A nanobody against a bacterial DUF2835 family protein

The target, a bacterial DUF2835 family protein or one domain of it: MKEFEFSLKIKPDAWLEYYRSPQSTVVATTVHGKRVRFSARHLVPHVTRDGILGTFVLTIDYNNDFVSLMRKR

The starting nanobody: QVQLVESGGGLVQTGGSLRLSCAASGRTSSILIMGWFRQAPGKEREFVSSITLRTGYTFYANSVKGRFTISRDNAKNTVYLQMNSLKAEDTAVYYCAALVQPGGWPYEESSYSYWGQGTQVTVSS

Predicted starting complex, target first:
């Protein structure tokens, strides 16, 4: 398993644009400076009225298939 | 395995209100989103509303916005659908559904893995 830690600050209006197209992707920069890309569909369980704010850990398998996106804090 | 049990359906006059309940049991910690779909006779099942269980964020079909309110009680593993200003076109069997799969989309019927038996809502003039 590979893990990537990053922070997200997605305002409510920006989330609504992702929501219009479920094929939308998010690009985040990890704490180590690497860029990761994943489907915005994985953010749906984490959305709030204030958008998406927090630190997350993305886990992928060795085939780069999605495993989990968990809020760390 | 997740089991869903709906209640609260019945007969009501136009302009009236009903509150549906859906209690989840089994592996409820795996549930990311719970929601409601409905199916009128001779029509395809359609999305009504859903809510993210961790954050409380809500989704609504355009036809019910402003009239229906979805809410959750995580302590009871239960979601509610408050239906106000009911119309004849709201007549349908209402199904509770649970989405457990990461990457599922709240409006997509195929994203929901577990379904209740349905509860009849009939709105008469």
């Amino acid at each position: 398993m590979k893990e990537f830690e990053f922070s997200l600050k997605i305002k409510p209006d920006a989330w609504l644009e992702y929501y219009r197209s479920p094929q939308s992707t998010v690009v985040a920069t990890t704490v180590h400076g690497k860029r990761v890309r994943f489907s915005a569909r994985h953010l749906v369980p984490h959305v709030t009225r204030d958008g998406i704010l927090g630190t997350f850990v993305l886990t992928i398998d060795y085939n780069n298939d999605f495993v989990s996106l968990m809020r760390k804090r | 395995q997740v089991q869903l049990v709906e209640s609260g359906g019945g007969l009501v006059q136009t302009g009236g209100s009903l509150r549906l309940s859906c209690a989840a049991s089994g592996r409820t910690s795996s549930i990311l989103i719970m929601g409601w779909f409905r199916q009128a006779p001779g029509k395809e099942r359609e999305f009504v509303s859903s809510i993210t269980l961790r954050t409380g964020y809500t989704f609504y079909a355009n036809s019910v916005k402003g009239r229906f309110t979805i809410s959750r009680d995580n302590a009871k593993n239960t979601v509610y659908l408050q239906m106000n200003s009911l119309k004849a076109e709201d007549t349908a069997v209402y199904y509770c559904a649970a989405l457990v799969q990461p990457g599922g989309w709240p409006y997509e019927e195929s994203s929901y893995s577990y379904w209740g038996q349905g509860t009849q809502v009939t709105v008469s003039s």

The site combined helical residues of the target, including Trp15, Tyr19, Arg41, His42, Val44, Pro45 and His46, with loop residues such as Pro22 and Val47 to Arg49. The nanobody's CDR1 touched Pro45, CDR2 lay along Val44 to Arg49, and CDR3 reached Tyr19, Pro22 and Arg41. Numbering is sequential along each chain rather than by an antibody scheme.

All structures and outcomes here came from computational prediction, and none was measured. Every mutation was in the nanobody, and each mutant was compared with the template, meaning the best design up to that point.

Tyr57→Asn, in CDR2, made predicted affinity fall sharply. The tyrosine had rested against the target's Val47, Thr48 and Arg49, and the mutant could not be placed reliably. A short amide probably could not cover that loop as the ring had.

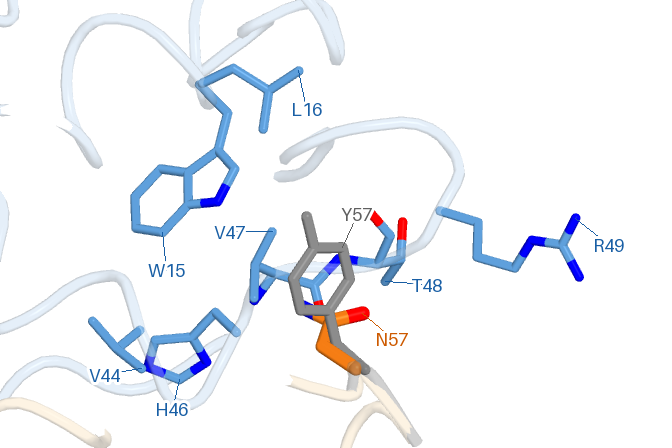
Tyr57→Asn overlaid on the template's pose near target Val47, Thr48 and Arg49, with the old side chain gray, the new one orange and target residues blue. The close-ups each come from a single predicted structure, whose polar contacts are dashed; the text follows the consensus of the predictions, so the two can differ.

With Pro102→Gly, in CDR3, predicted affinity rose sharply. Proline had touched the target's Phe66, whereas glycine made a backbone hydrogen bond to His42. Nanobody Gly104 gained a backbone-to-backbone bond with target Arg41, and Ile33 and Thr52 gained contact with target Val44 and Pro45, respectively. Gly103 lost its bond to His42, and Tyr107 its original bond to target Tyr19. Removing the proline ring plausibly let the loop settle closer to the helix. This became the template.

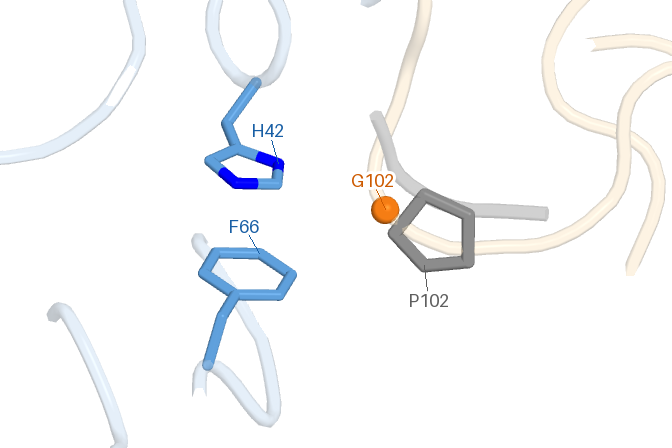
Pro102→Gly with target His42 and Phe66.

Ile33→Leu, Pro106→Ile and Ser111→Pro together brought a large fall in predicted affinity. In the template, Ile33 met the target's Val44, Pro106 lay against Tyr19 and Val44, and Ser111 hydrogen-bonded to Arg41. No dependable complex emerged. Moving a proline within CDR3 may have reshaped the loop, but no mutation could be singled out.

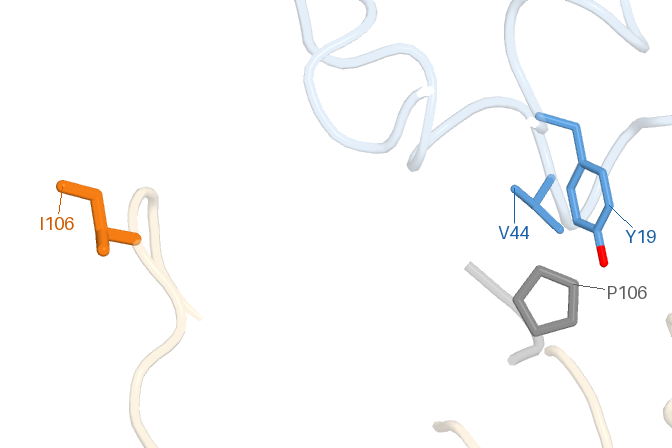
Pro106→Ile overlaid on the template's pose, beside target Tyr19 and Val44.

Predicted affinity also fell steeply for Tyr57→Asn with Trp105→Ile and Tyr107→Phe. Trp105 had nestled among the target's Trp15, Tyr18, Tyr19, Pro22, Ala40, Arg41 and Val44, hydrogen-bonding to the Pro22 backbone, while Tyr107 bonded to the Tyr19 backbone. Neither replacement side chain could make such bonds. The binding mode was uncertain, though, and Tyr57→Asn had been damaging by itself.

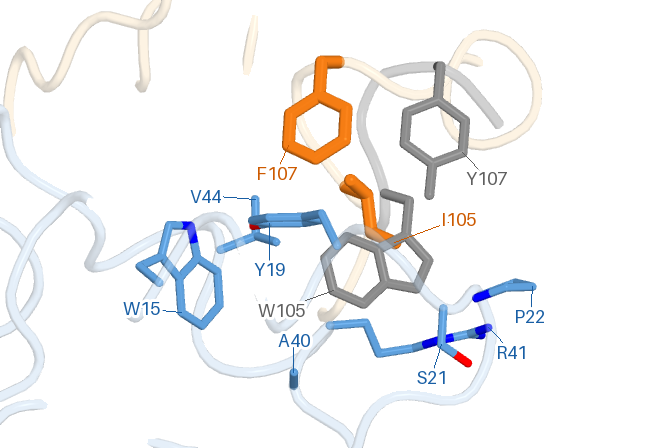
Trp105→Ile and Tyr107→Phe among target Trp15, Tyr19, Pro22, Arg41 and Val44.

The CDR2 pair Arg54→Ala and Tyr57→Phe lowered predicted affinity greatly. Arg54 had hydrogen-bonded to the target's His46, although it also sat near the like-charged Arg71. Phenylalanine kept the ring that had covered Val47 to Arg49 and dropped only the hydroxyl. With no trustworthy model of the complex, the two effects could not be separated.

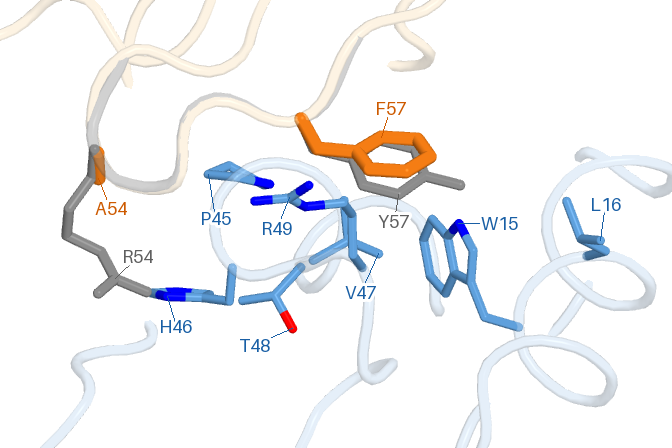
Tyr57→Phe and Arg54→Ala overlaid on the template's pose, along target His46 to Arg49.

Leu32→Phe, in CDR1, sent predicted affinity far down. Leucine had leaned on the target's Pro45, and the mutant found no convincing orientation. The larger, rigid ring may have been too bulky there.

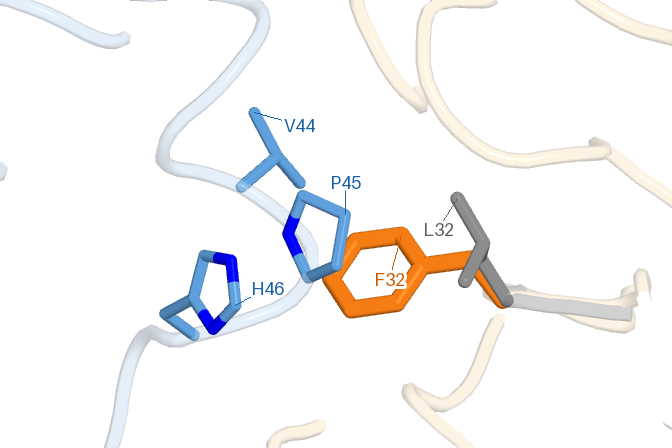
Leu32→Phe overlaid on the template's pose, near target Val44, Pro45 and His46.

Combining Gly102→Leu with Trp105→Asp gave a steep fall in predicted affinity. Leucine added bulk where the glycine backbone had bonded to the target's His42, and aspartate put a charge into tryptophan's largely hydrophobic pocket. Either could explain why the complex could no longer be modelled with confidence, despite the target's Arg41 being a potential partner for an acid.

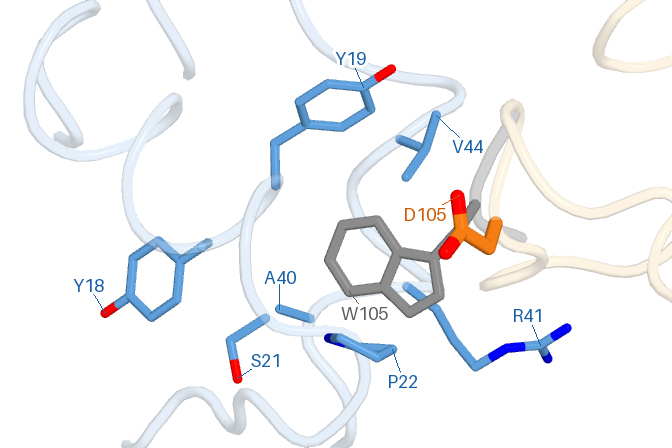
Trp105→Asp overlaid on the template's pose, among target Tyr18, Tyr19, Pro22, Arg41 and Val44.

For Gly104→Phe, predicted affinity fell heavily. Glycine's backbone had bonded to that of the target's Arg41, and the mutant had no reliable placement. So close an approach probably left no room for a ring.

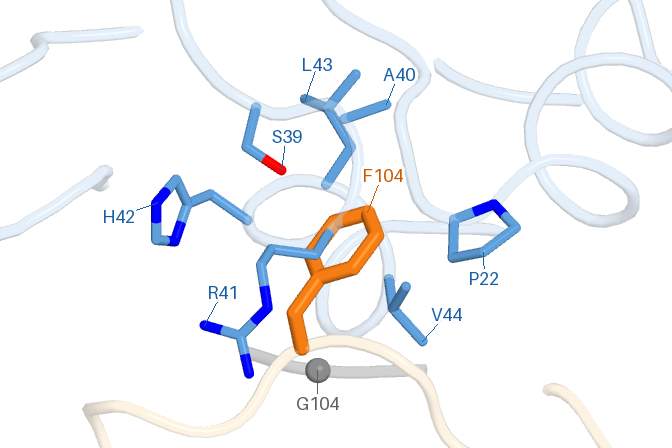
Gly104→Phe overlaid on the template's pose, beside target Ala40 to Val44.

Tyr57→Ile caused a large drop in predicted affinity, leaving the binding mode unresolved. Since asparagine had fared similarly, hydrophobicity alone seemed insufficient against the target's Val47 to Arg49. Tyrosine's reach and flat face probably mattered.

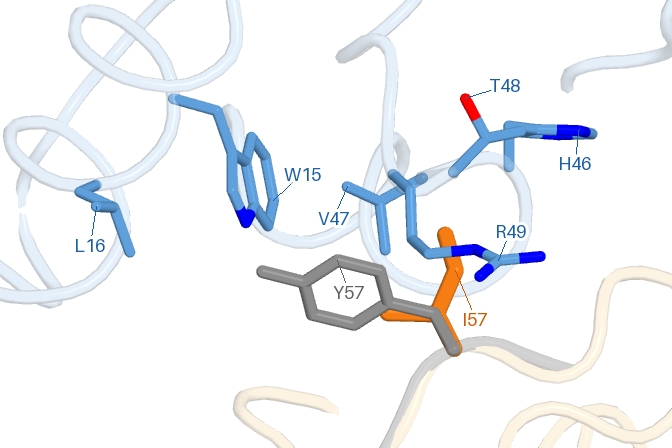
Tyr57→Ile overlaid on the template's pose, near target Val47, Thr48 and Arg49.

With Phe59→Val and Trp105→Phe, predicted affinity fell a long way. Valine at CDR2 position 59 kept contact with the target's Tyr19 but lost Val44. Phe105 occupied much of the tryptophan's pocket, yet missed target Trp15 and the hydrogen bond to Pro22. Nanobody Thr55 also lost touch with target His46. Both smaller side chains apparently underfilled the site, in unknown proportions.

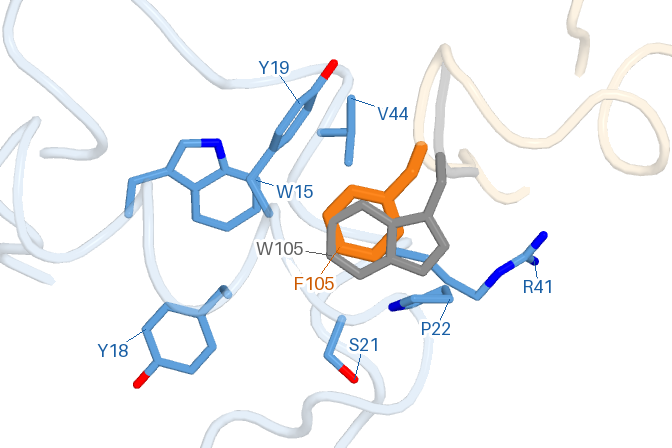
Trp105→Phe among target Trp15, Tyr18, Tyr19, Pro22, Arg41 and Val44.

Arg54→Gly produced a sharp fall in predicted affinity and no credible complex. It removed the hydrogen bond to the target's His46, but also the entire side chain, which may have left CDR2 too flexible.

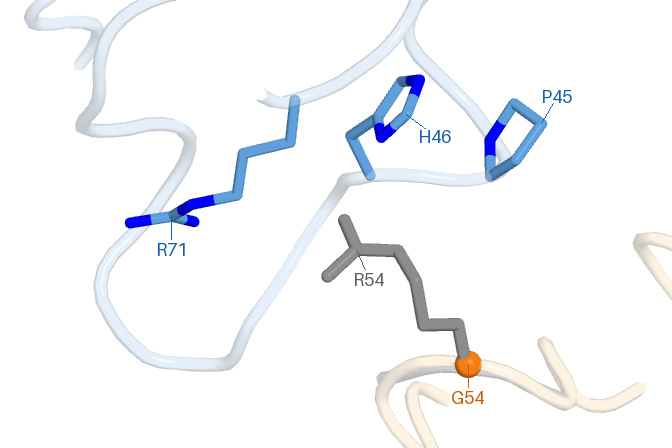
Arg54→Gly overlaid on the template's pose, near target Pro45, His46 and Arg71.

Leu53→Val with Arg54→Lys raised predicted affinity. Position 53 made no persistent target contact before or after, and lysine showed neither the bond to the target's His46 nor the close approach to Arg71. That bond was evidently dispensable here. Eased repulsion might have helped, but glycine had removed the charge altogether and fared badly, so the contacts gave no full explanation. Both mutations entered the template.

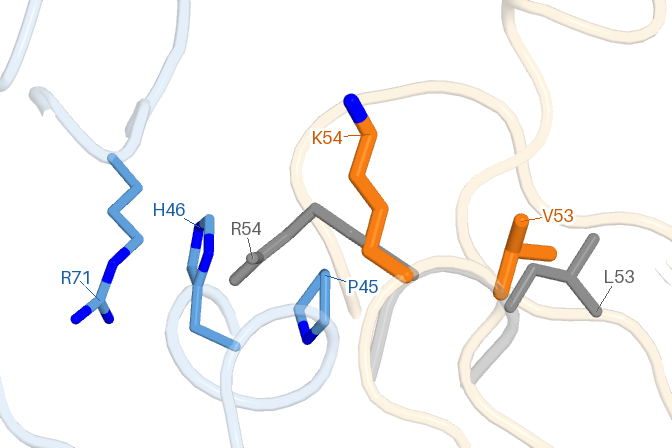
Arg54→Lys and Leu53→Val with target Pro45, His46 and Arg71.

Predicted affinity rose with Thr52→Val, Leu99→Met and Gln101→Lys. In this template Thr52 touched the target's Val44, and valine reached Pro45 as well. Exchanging a hydroxyl for a methyl plausibly suited that nonpolar patch. The CDR3 positions 99 and 101 stayed out of steady contact, though indirect effects could not be excluded. All three were carried into the new template.

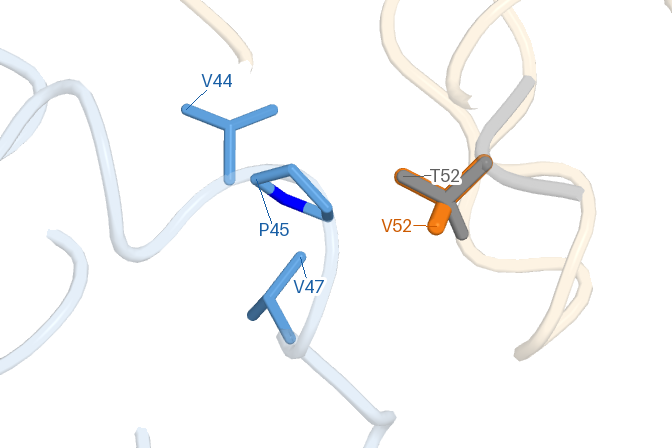
Thr52→Val beside target Val44, Pro45 and Val47.

Gly104→Ser made predicted affinity fall. Glycine by now only grazed the target's Arg41 and Val44, as did serine. The losses came elsewhere: nanobody Leu32 left target Pro45, and Ile33 and Val52 left target Val44. Even a small side chain seemed to disturb the seating of the other loops.

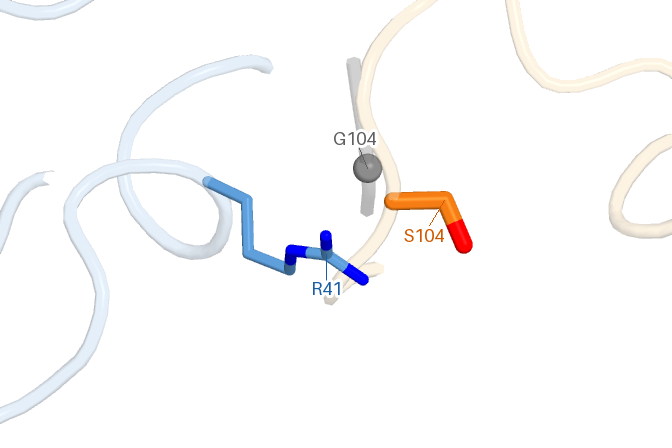
Gly104→Ser beside target Arg41.

Trp105→Gly with Pro106→Tyr cut predicted affinity drastically, and no reliable arrangement was found. The pair removed the indole from its pocket and replaced the compact proline against the target's Tyr19 and Val44. An aromatic ring one position along apparently could not compensate.

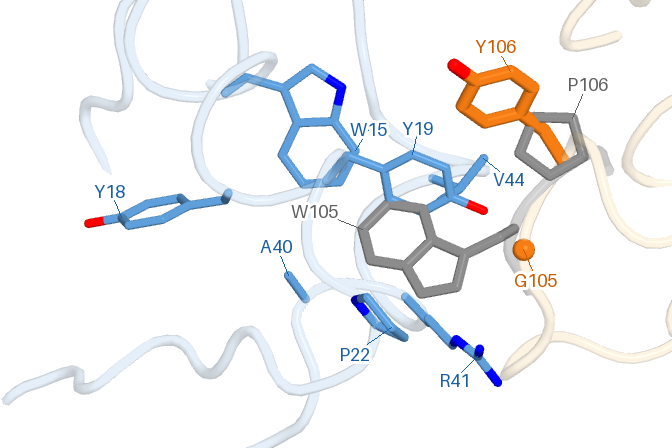
Trp105→Gly and Pro106→Tyr among target Trp15, Tyr19, Pro22, Arg41 and Val44.

A large fall in predicted affinity followed Leu32→Ile, Val52→Leu and Thr55→Val. Ile32 added the target's Val44 to its Pro45 contact, while Leu52 moved from those residues to Trp15 and Val47. Val55 kept target Val47 and Thr48 but lost His46 and threonine's hydrogen bond to the Val47 backbone. Nanobody Tyr57 traded target Thr48 and Arg49 for Trp15, Phe59 traded Val44 for Leu16, and Trp105 picked up Ser24. The interface had shifted, perhaps pushed by the longer leucine or released by the missing hydroxyl.

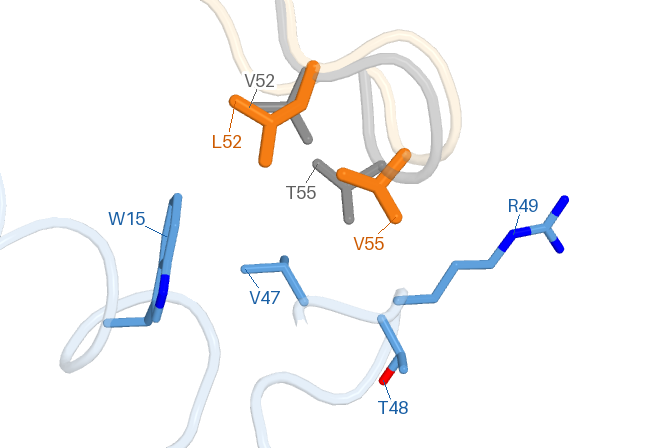
Thr55→Val and Val52→Leu, with the template overlaid on the mutant's pose, near target Trp15 and Val47 to Arg49.

Val52→Ile, with the reversions Lys101→Gln and Gly102→Pro, lowered predicted affinity. Isoleucine kept the target's Val44 and Pro45 and added Val47, while position 101 remained out of steady contact. Proline lost the bond to target His42 and merely brushed Phe66. Nanobody Gly103 gained a backbone bond to target Arg41, but Leu32 and Ile33 lost their contacts. Given the earlier single mutation at 102, proline was the likeliest cause.

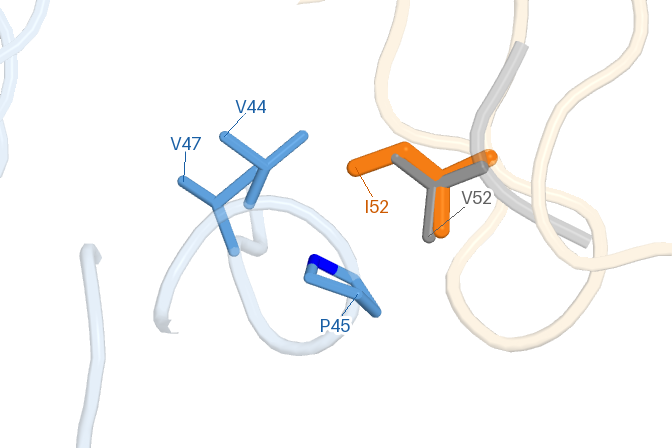
Val52→Ile beside target Val44, Pro45 and Val47.

With Phe59→Met, Gly104→Arg and Glu108→Gln, predicted affinity fell sharply. Phe59 had spanned the target's Trp15, Tyr19, Val44 and Val47, of which methionine retained only Tyr19. Gln108 gave up the salt bridge to target Arg41 and just skimmed Pro22, while Arg104, like glycine, hardly engaged Arg41 or Val44. Nanobody Gly103 and Tyr107 gained bonds to target Arg41 and the Tyr19 backbone, respectively, but Leu32, Ile33 and Val52 lost the same contacts as with Gly104→Ser. All three mutations could have contributed.

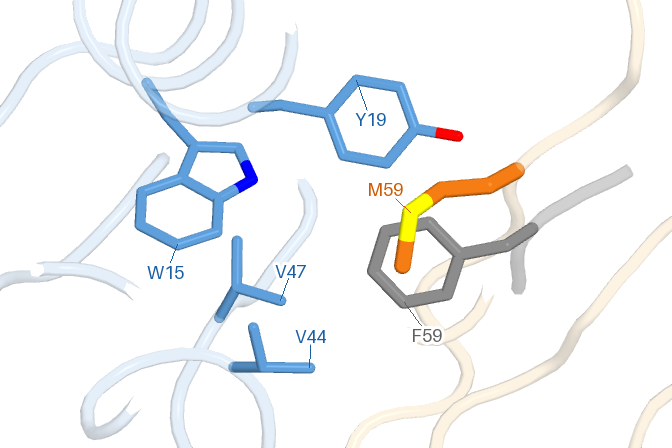
Phe59→Met among target Trp15, Tyr19, Val44 and Val47.

The best design carried Thr52→Val, Leu53→Val, Arg54→Lys, Leu99→Met, Gln101→Lys and Pro102→Gly. Its interface was modelled confidently, and its predicted affinity was far above that of the starting nanobody.

Its sequence: QVQLVESGGGLVQTGGSLRLSCAASGRTSSILIMGWFRQAPGKEREFVSSIVVKTGYTFYANSVKGRFTISRDNAKNTVYLQMNSLKAEDTAVYYCAAMVKGGGWPYEESSYSYWGQGTQVTVSS

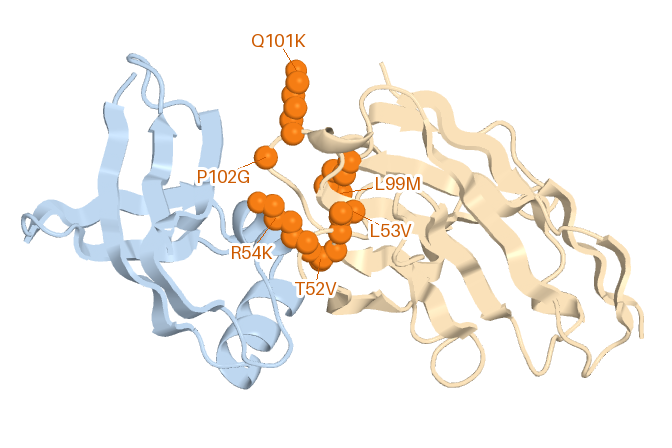
The final complex, with the target pale blue, the nanobody pale orange and side chains differing from the start as orange spheres.

The predictions favored a binder that covered the target's hydrophobic surface with large aromatic side chains. Trp105 filled the pocket around target Tyr18, Tyr19, Pro22 and Val44 and bonded to the Pro22 backbone, with Pro106 and Tyr107 alongside on Tyr19. Phe59 bridged target Trp15, Tyr19, Val44 and Val47. Tyr57 covered target Val47 to Arg49 and, in the final model, hydrogen-bonded to Trp15. Every mutant replacing one of these residues lost predicted affinity, although only Tyr57 was changed alone.

Against the target's Val44 and Pro45, the models favored modest aliphatic side chains, namely Leu32, Ile33 and Val52. Near the target's Arg41 and His42 they favored glycine at 102 and 104, apparently so that the backbone could approach closely. The best design also kept Thr55's hydroxyl for the target's Val47 backbone and Glu108's charge for Arg41, and had lysine at 54, though none of these was tested in isolation. The changes to avoid, on these predictions, were proline at 102, any added side chain at 104, an aromatic ring at 32, glycine at 54, and smaller replacements for the central aromatics.